A lone phenylalanine was the only aromatic residue in the site, a surface of helices and a short loop with several acidic side chains. The target was the antitoxin VbhA domain-containing protein from Sphingobium (possibly just one domain of it), and the binder was an antibody Fv. Every structure and every change in binding described here was computed, and none was checked by measurement.

Target sequence: MSMSDPMKFASQASEMSDREIFDSIHAVGSGENDRDFNTAIFDEAQLRGMLSASEVDAIMASDRSAD

Starting design: VH: QVQLVQSGAEVKKPGSSVKVSCKASGYTSSYSSIEWVRQAPGQGLEWMGIILFHSGKTDYNQRFKGRVTITADESTSTAYMELSSLRSEDTAVYYCARQPDGGQFVLGLWGQGTLVTVSS VL: DIVMTQTPLSLSVTPGQPASISCRSSQSLLRSDGNTKLHWYLQKPGQSPQLLIYEVSNRFSGVPDRFSGSGSGTDFTLKISRVEAEDVGVYYCMQTGEKPKTFGQGTKLEIK

Computed backbone of the complex, before any changes:
């Protein structure tokens, strides 16, 4: 099992603007980004009050290609 | 239907630490969070920090950085707040809180509070 | 830190009369998602805080419609159209627009 670098992604997300976070949320459904990156984006969005837990649940349930 | 049940009141000496638990009973999302807020007797509310259950990611009010540690056990739906190097001004009721089910990112559900008394 | 300033700090109201509480933030609470991260809580005597209004003007589930919130930018108001005995307690505004989350110092509402 390879550990991706969730601390790198978490640091990256914390430095992103609200706009960049918002745009990254919109891109999750594309399936193009690393699953750990998407998780970092969602965590940061939750911490900033941009997404609720139920909104994350809904998005993650639809992201079948996140492996 | 979701309740937050906190551990009981504690009396501590200056210089020691306290660890307060907050168990979420009932259904919770895997992306749930717990936040901690304290209130000194007769005073206002002070936000301490947050933890996200699924990732363990935390964010702290820097007024407490170095003294507060928030952890969580997702398998038991329990969050913990540990405050070290206690002083008399840390005497307060400590609350855990979370957003309500249904998507609002606000502190809509609160625990009953845990009185921590630090006697000099 | 964003400083939240409430006025008045204490309010004594005859039942059935309106009440108004102001909250001012030291900087704008408008986020780039278009939402303003200002919320109102009531702490009744001996109880935990309870959410009343979120994002300026939205009543939380179960909150009577005599409570309303308004404002923008840095200036916000909570109004109670007709105060009832059950409304006694301390009212707090809270911002979640910037870290750390901060509360106003509180407004105690009493019945006279």
């Amino acid at each position: 099992m390879s550990m991706s670098d969730p601390m790198k992604f978490a640091s990256q997300a914390s430095e992103m603007s609200d706009r960049e976070i918002f745009d990254s949320i919109h891109a999750v459904g594309s399936g193009e980004n690393d699953r750990d990156f998407n998780t970092a984006i969602f965590d940061e969005a939750q911490l900033r009050g941009m997404l609720s837990a139920s909104e994350v649940d809904a998005i993650m349930a639809s992201d079948r290609s996140a492996d | 239907q979701v309740q937050l049940v906190q551990s009981g009141a504690e009396v501590k000496k200056p210089g020691s630490s306290v660890k307060v638990s907050c168990k979420a009973s009932g259904y919770t999302s895997s992306y749930s969070s717990i936040e901690w807020v304290r209130q000194a007797p007769g005073q206002g509310l002070e936000w301490m920090g947050i933890i996200l259950f699924h990732s363990g990611k935390t964010d702290y009010n820097q007024r407490f950085k170095g003294r507060v540690t928030i952890t969580a056990d997702e398998s038991t739906s329990t969050a913990y707040m540990e405050l070290s190097s206690l002083r008399s001004e840390d005497t307060a009721v400590y609350y855990c809180a979370r957003q309500p089910d249904g998507g609002q990112f606000v502190l809509g559900l609160w625990g009953q509070g845990t009185l921590v008394t630090v006697s000099s | 830190d964003i400083v939240m300033t409430q006025t008045p700090l204490s309010l004594s109201v005859t039942p059935g009369q309106p009440a108004s509480i102001s909250c001012r933030s030291s900087q704008s609470l408008l986020r780039s998602d278009g939402n303003t991260k200002l919320h109102w809580y009531l702490q009744k005597p001996g109880q935990s805080p309870q959410l009343l209004i979120y994002e300026v003007s939205n009543r939380f589930s179960g909150v009577p419609d005599r409570f309303s919130g308004s404002g923008s930018g840095t200036d916000f108001t909570l109004k109670i159209s007709r105060v009832e005995a059950e409304d006694v307690g301390v009212y707090y505004c809270m911002q979640t627009g910037e870290k750390p989350k901060t509360f106003g110092q509180g407004t105690k509402l009493e019945i006279k």

Numbering runs sequentially along each chain and follows no antibody scheme. Binder residues carry a VH or VL prefix, and residues without one belong to the target. Each mutant was made from the best design so far and compared with it.

The first mutant carried VH H54K in CDR-H2. The starting design had no reliable placement on the target, so the histidine had no assignable partners. The variant's predicted affinity was roughly maintained. Its placement was just as uncertain, and the edit was not kept.

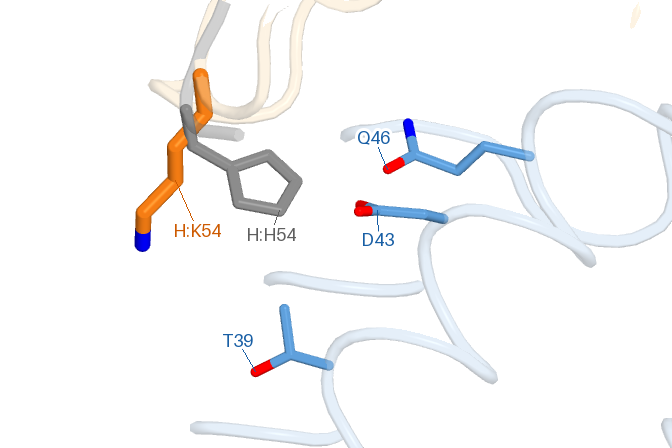
VH H54K is shown with target T39, D43 and Q46, with the old side chain gray, the new one orange and target residues blue, as in every close-up. Only one of the repeated predictions is pictured each time, with dashes for its possible hydrogen bonds; the description keeps to bonds found in a majority of the models.

VH F105W enlarged an aromatic side chain in CDR-H3 whose contacts were likewise unknown. Relative to the start, modelled binding persisted about unchanged. The larger ring brought no defined binding mode, and the phenylalanine stayed.

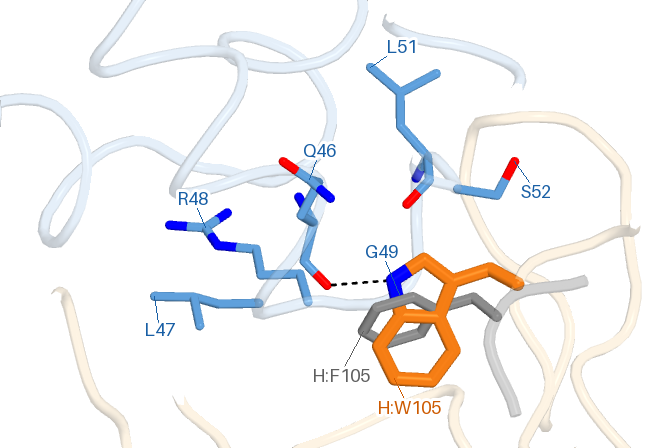
VH F105W is shown with target Q46, L47, R48, G49, L51 and S52.

VH L52Q put a polar amide in place of a CDR-H2 leucine, again with no contacts to go on. The computed call was a loss. Removing hydrophobic surface may have been the cost, but neither design docked clearly enough to show it.

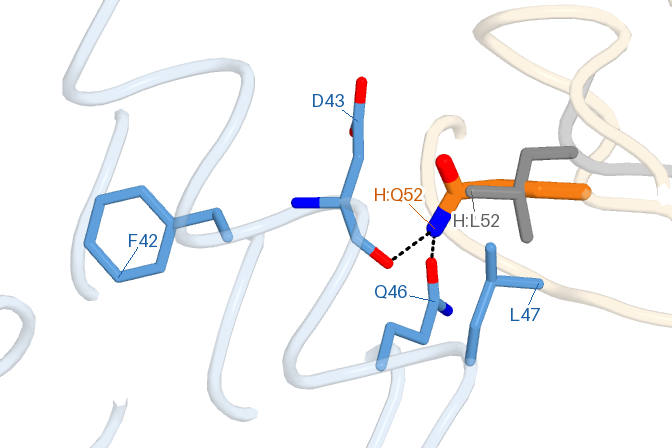
VH L52Q is shown with target F42, D43, Q46 and L47.

VH Q104T swapped a CDR-H3 glutamine, also without known partners, for a shorter, branched residue. Engagement with the target was expected to be preserved. The complex remained poorly defined, and the start was still the best design so far.

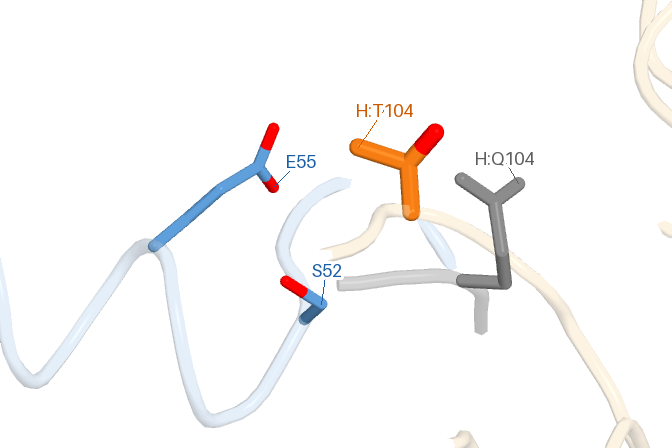
VH Q104T is shown with target S52 and E55.

VL K99N replaced a CDR-L3 lysine whose contacts could not be assigned. This variant's predicted affinity increased. The Fv now took up a credible position, with the asparagine hydrogen bonding to the backbone of L47. A short, neutral amide probably suited that backbone better than a long, flexible, charged side chain. The edit was carried forward.

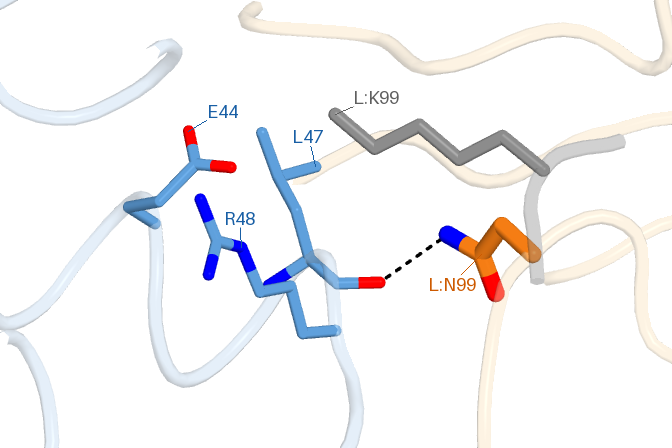
VL K99N is shown with target E44, L47 and R48.

VH K57H changed a CDR-H2 lysine that, in the new best design, lay against D43 and formed a salt bridge with it. Modelled binding deteriorated, and the mutant could not be placed with confidence. Histidine is shorter and mostly uncharged at neutral pH, so it probably could not sustain the ion pair.

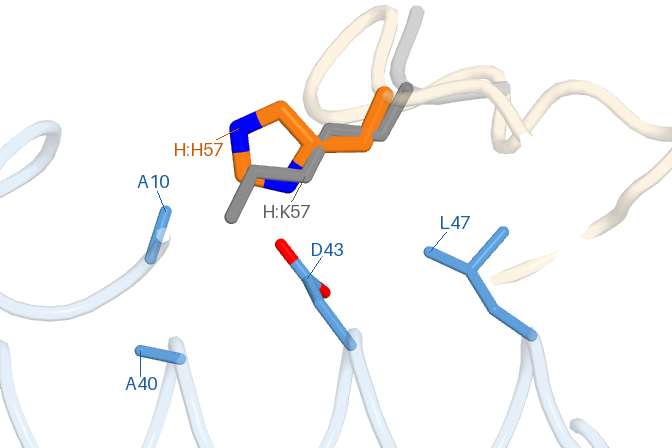
VH K57H is shown with target A10, A40, D43 and L47.

VH Y31V altered a CDR-H1 tyrosine that rested on A53, V56 and M60 and made a backbone hydrogen bond to Q46. The computed call was a loss. No dependable contacts emerged for the valine, which was likely too small to cover the same nonpolar stretch of helix.

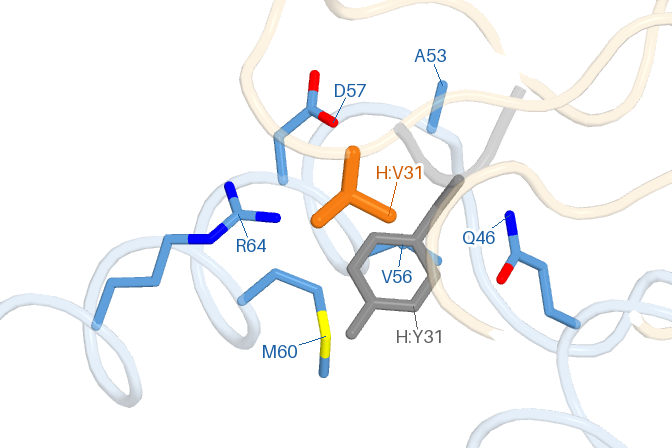
VH Y31V is shown with target Q46, A53, V56, D57, M60 and R64.

VH S29W replaced a CDR-H1 serine that hydrogen bonded to D57. With this edit, engagement was expected to be impaired, and the docking became uncertain. A small hydroxyl is a good partner for a carboxylate, and a bulky indole presumably could not reproduce its geometry.

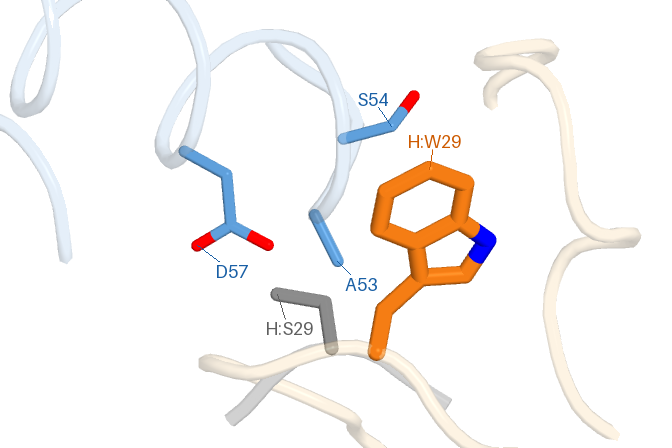
VH S29W is shown with target A53, S54 and D57.

VH S55Y changed a CDR-H2 serine that only grazed D43. The variant's predicted affinity decreased sharply, and it had no settled orientation on the target. So light a contact hardly explained so large a loss, but the ring may have crowded the area where neighbouring CDR-H2 residues met D43.

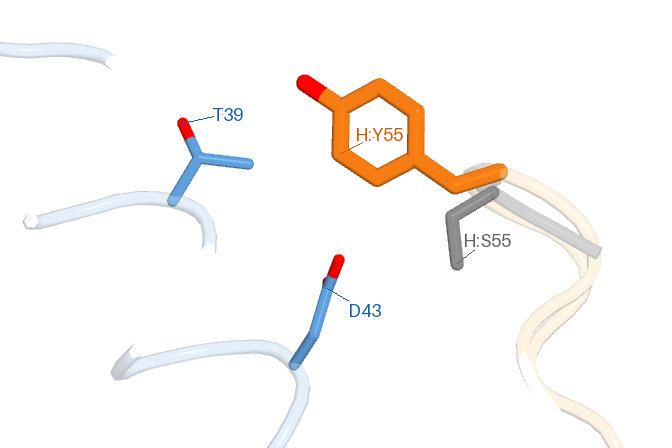
VH S55Y is shown laid onto the earlier design's pose, with target T39 and D43.

VH Q99W replaced a CDR-H3 glutamine that sat against S52. Relative to the best design so far, modelled binding deteriorated. The tryptophan's contacts were unresolved, though there may have been too little room for it beside the target's loop.

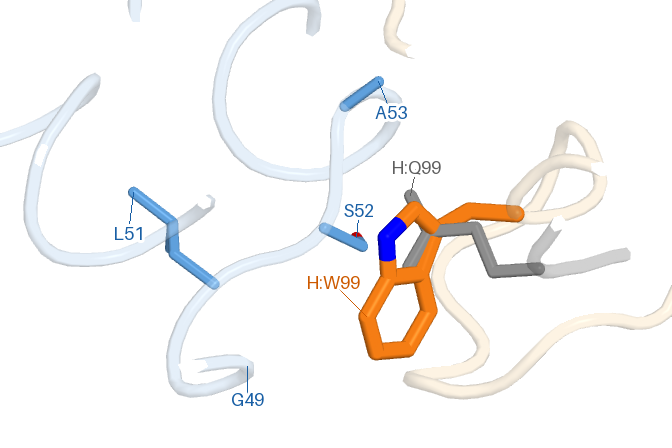
VH Q99W is shown with target G49, L51, S52 and A53.

VH S55E returned to the serine at the edge of D43, this time with an acid. The computed call was a large loss, with no trustworthy model of the complex. Repulsion from D43 could have contributed. Since neutral tyrosine was also very costly, however, the simpler inference was that this position needed a small residue.

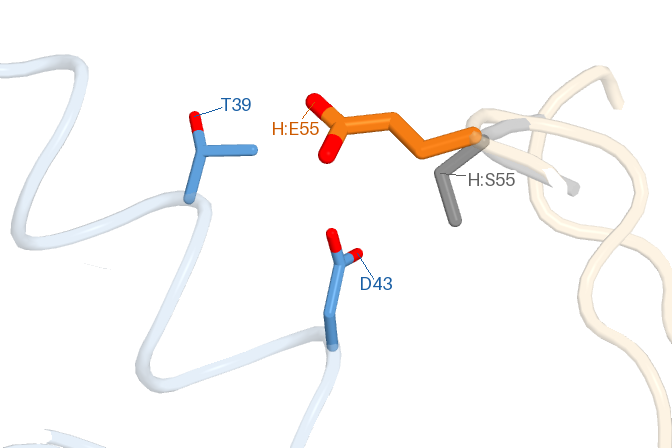
VH S55E is shown with target T39 and D43.

VH S32R put a long, charged side chain in place of a CDR-H1 serine that just brushed A53. Engagement was expected to be preserved. The arginine found no consistent partner, although VH Y31 gained a contact with D57. The new side chain may simply have pointed into solvent, and the edit was not kept.

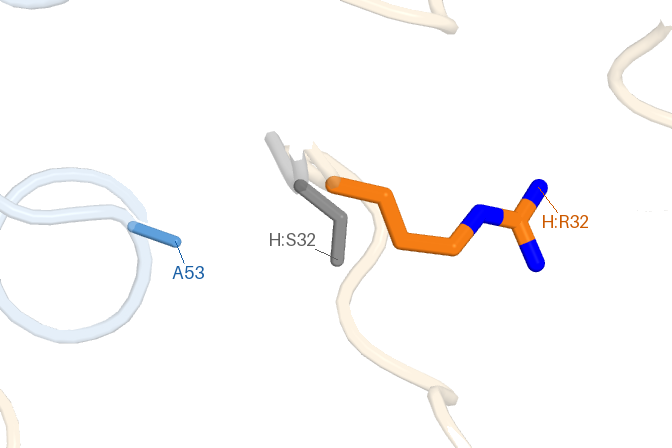
VH S32R is shown with target A53.

VH G103S added a side chain to a CDR-H3 glycine in marginal contact with S52 and S54. The variant's predicted affinity was maintained. Serine skimmed the same residues, apparently fitting without adding anything useful, so the glycine stayed.

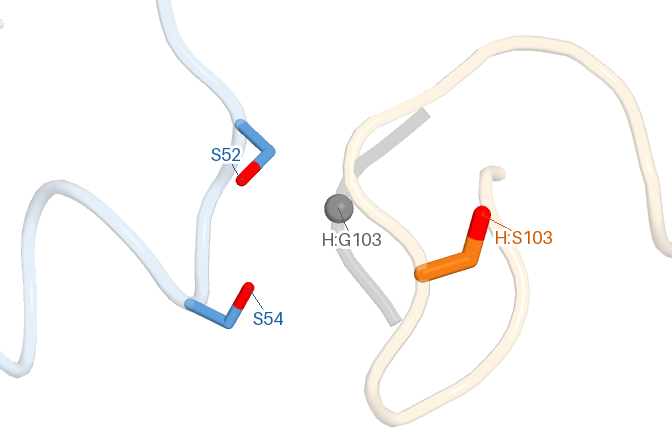
VH G103S is shown with target S52 and S54.

VH H54Y revisited the CDR-H2 histidine, which in the best design so far hydrogen bonded to D43. Modelled binding deteriorated greatly, and the Fv lost its defined position. The larger ring may have broken that bond or crowded the loop. Lysine had been neutral here, but it is flexible and can pair with an acid, and it was tried in a design with no clear binding mode to lose.

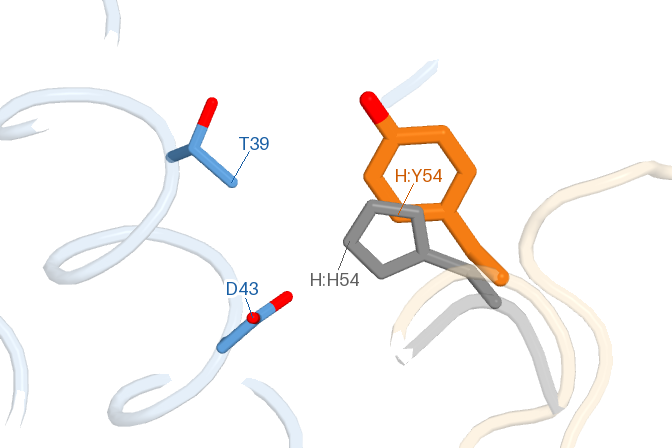
VH H54Y is shown with target T39 and D43.

VH Y31F removed only the hydroxyl from the tyrosine that covered A53, V56 and M60 and made the backbone hydrogen bond to Q46. The computed call was a loss, and the mutant's contacts could not be established. Both valine and phenylalanine fell short, which suggested that the whole phenol mattered, although the tyrosine's contacts did not reveal a role for the hydroxyl.

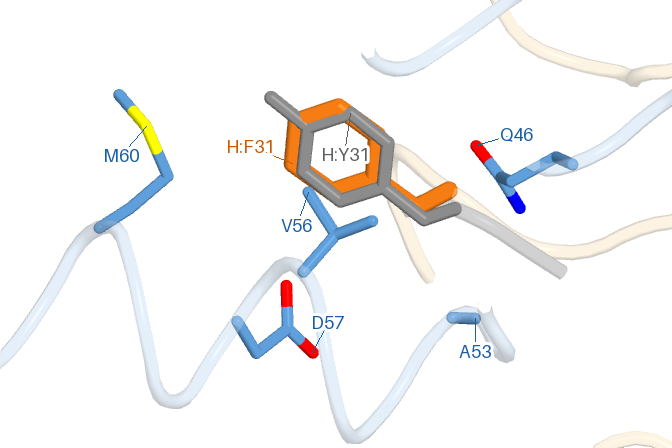
VH Y31F is shown with target Q46, A53, V56, D57 and M60.

VL N99V replaced the asparagine that hydrogen bonded to the L47 backbone. Engagement was expected to be impaired, and the placement became unreliable again. Valine's side chain cannot form that bond. Together with the original lysine, this pointed to a need for both polarity and the appropriate length.

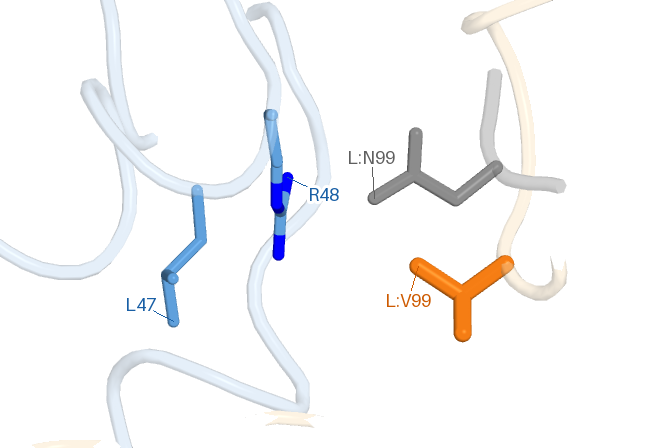
VL N99V is shown with target L47 and R48.

VH F105T put a small polar residue in place of the CDR-H3 phenylalanine, which lay against L51, S52 and E55. The variant's predicted affinity increased. Threonine kept the contacts with L51 and S52, touched G49 and hydrogen bonded to its backbone, while VH Y31 also reached D57. Tryptophan had made no difference in the starting design, so this loop seemed to reward a backbone partner more than aromatic bulk. The edit was carried forward alongside VL K99N.

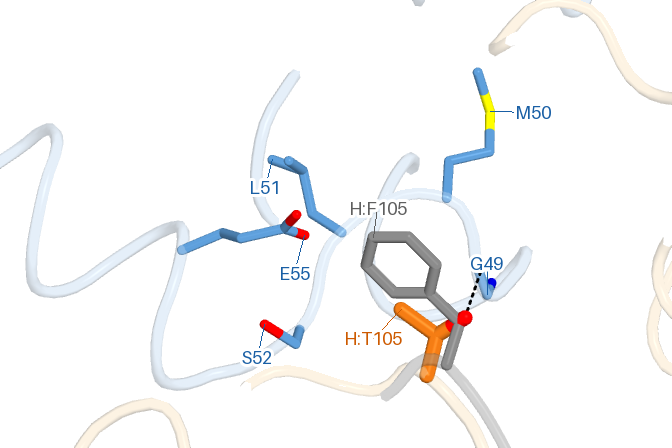
VH F105T is shown with target G49, M50, L51, S52 and E55.

VL S32V changed a CDR-L1 serine that sat against F22, the site's phenylalanine. Relative to the best design so far, modelled binding improved. Valine stayed on F22 and also contacted D18 and R19. Its methyl groups probably matched the ring, and the aliphatic parts of the charged neighbours, better than a hydroxyl did. This edit was also kept.

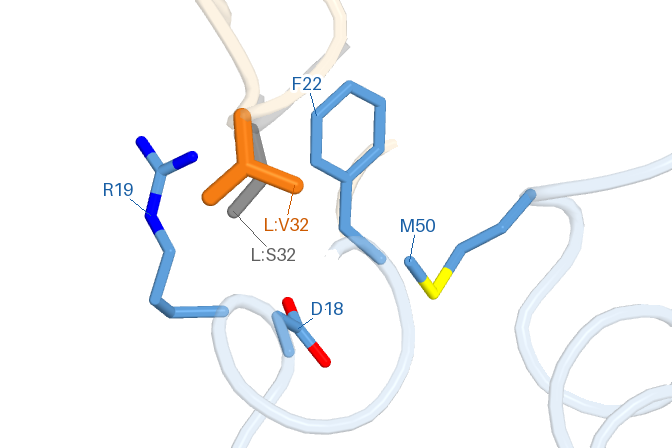
VL S32V is shown with target D18, R19, F22 and M50.

The best design overall combined VL K99N, VH F105T and VL S32V. It was predicted to bind far better than the start, although confidence in its modelled interface was only moderate.

Final design: VH: QVQLVQSGAEVKKPGSSVKVSCKASGYTSSYSSIEWVRQAPGQGLEWMGIILFHSGKTDYNQRFKGRVTITADESTSTAYMELSSLRSEDTAVYYCARQPDGGQTVLGLWGQGTLVTVSS VL: DIVMTQTPLSLSVTPGQPASISCRSSQSLLRVDGNTKLHWYLQKPGQSPQLLIYEVSNRFSGVPDRFSGSGSGTDFTLKISRVEAEDVGVYYCMQTGENPKTFGQGTKLEIK

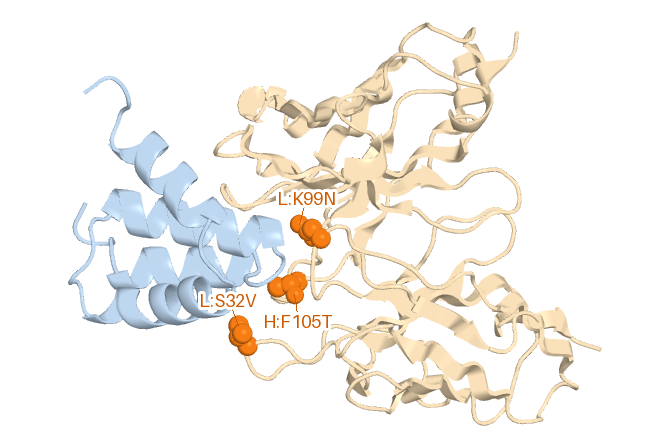
The whole final complex is shown with the target pale blue, the binder pale orange and the side chains that differ from the start as orange spheres.

For a binder to this target, the predictions favored short polar side chains facing the backbone in and beside the loop: asparagine at VL 99 for L47, and threonine at VH 105 for G49. Nearby in the final model, VH Q99 lay against S52 and hydrogen bonded to the backbone of A53, while VH G103 made a backbone hydrogen bond to S52.

On the helices, they favored covering nonpolar surface, with valine at VL 32 against F22 and a complete tyrosine at VH 31 across A53, V56, D57 and M60. VH L52 rested on D43, Q46 and L47, and leucine was preferred there to glutamine. VH I50 on L47 and VL D33 on F22 added further packing, though neither was varied.

The target's aspartates were best met by lysine at VH 57, paired with D43, and serine at VH 29, hydrogen bonded to D57. Keeping VH H54 and VH S55 was also favored, even though neither was among the final model's main contacts.

The changes to avoid most were in that part of CDR-H2, where tyrosine at VH 54 and tyrosine or glutamate at VH 55 gave the largest predicted losses. The predictions also argued against tryptophan at VH 29 or VH 99, trimming VH Y31, and giving up either the charge at VH 57 or the amide at VL 99.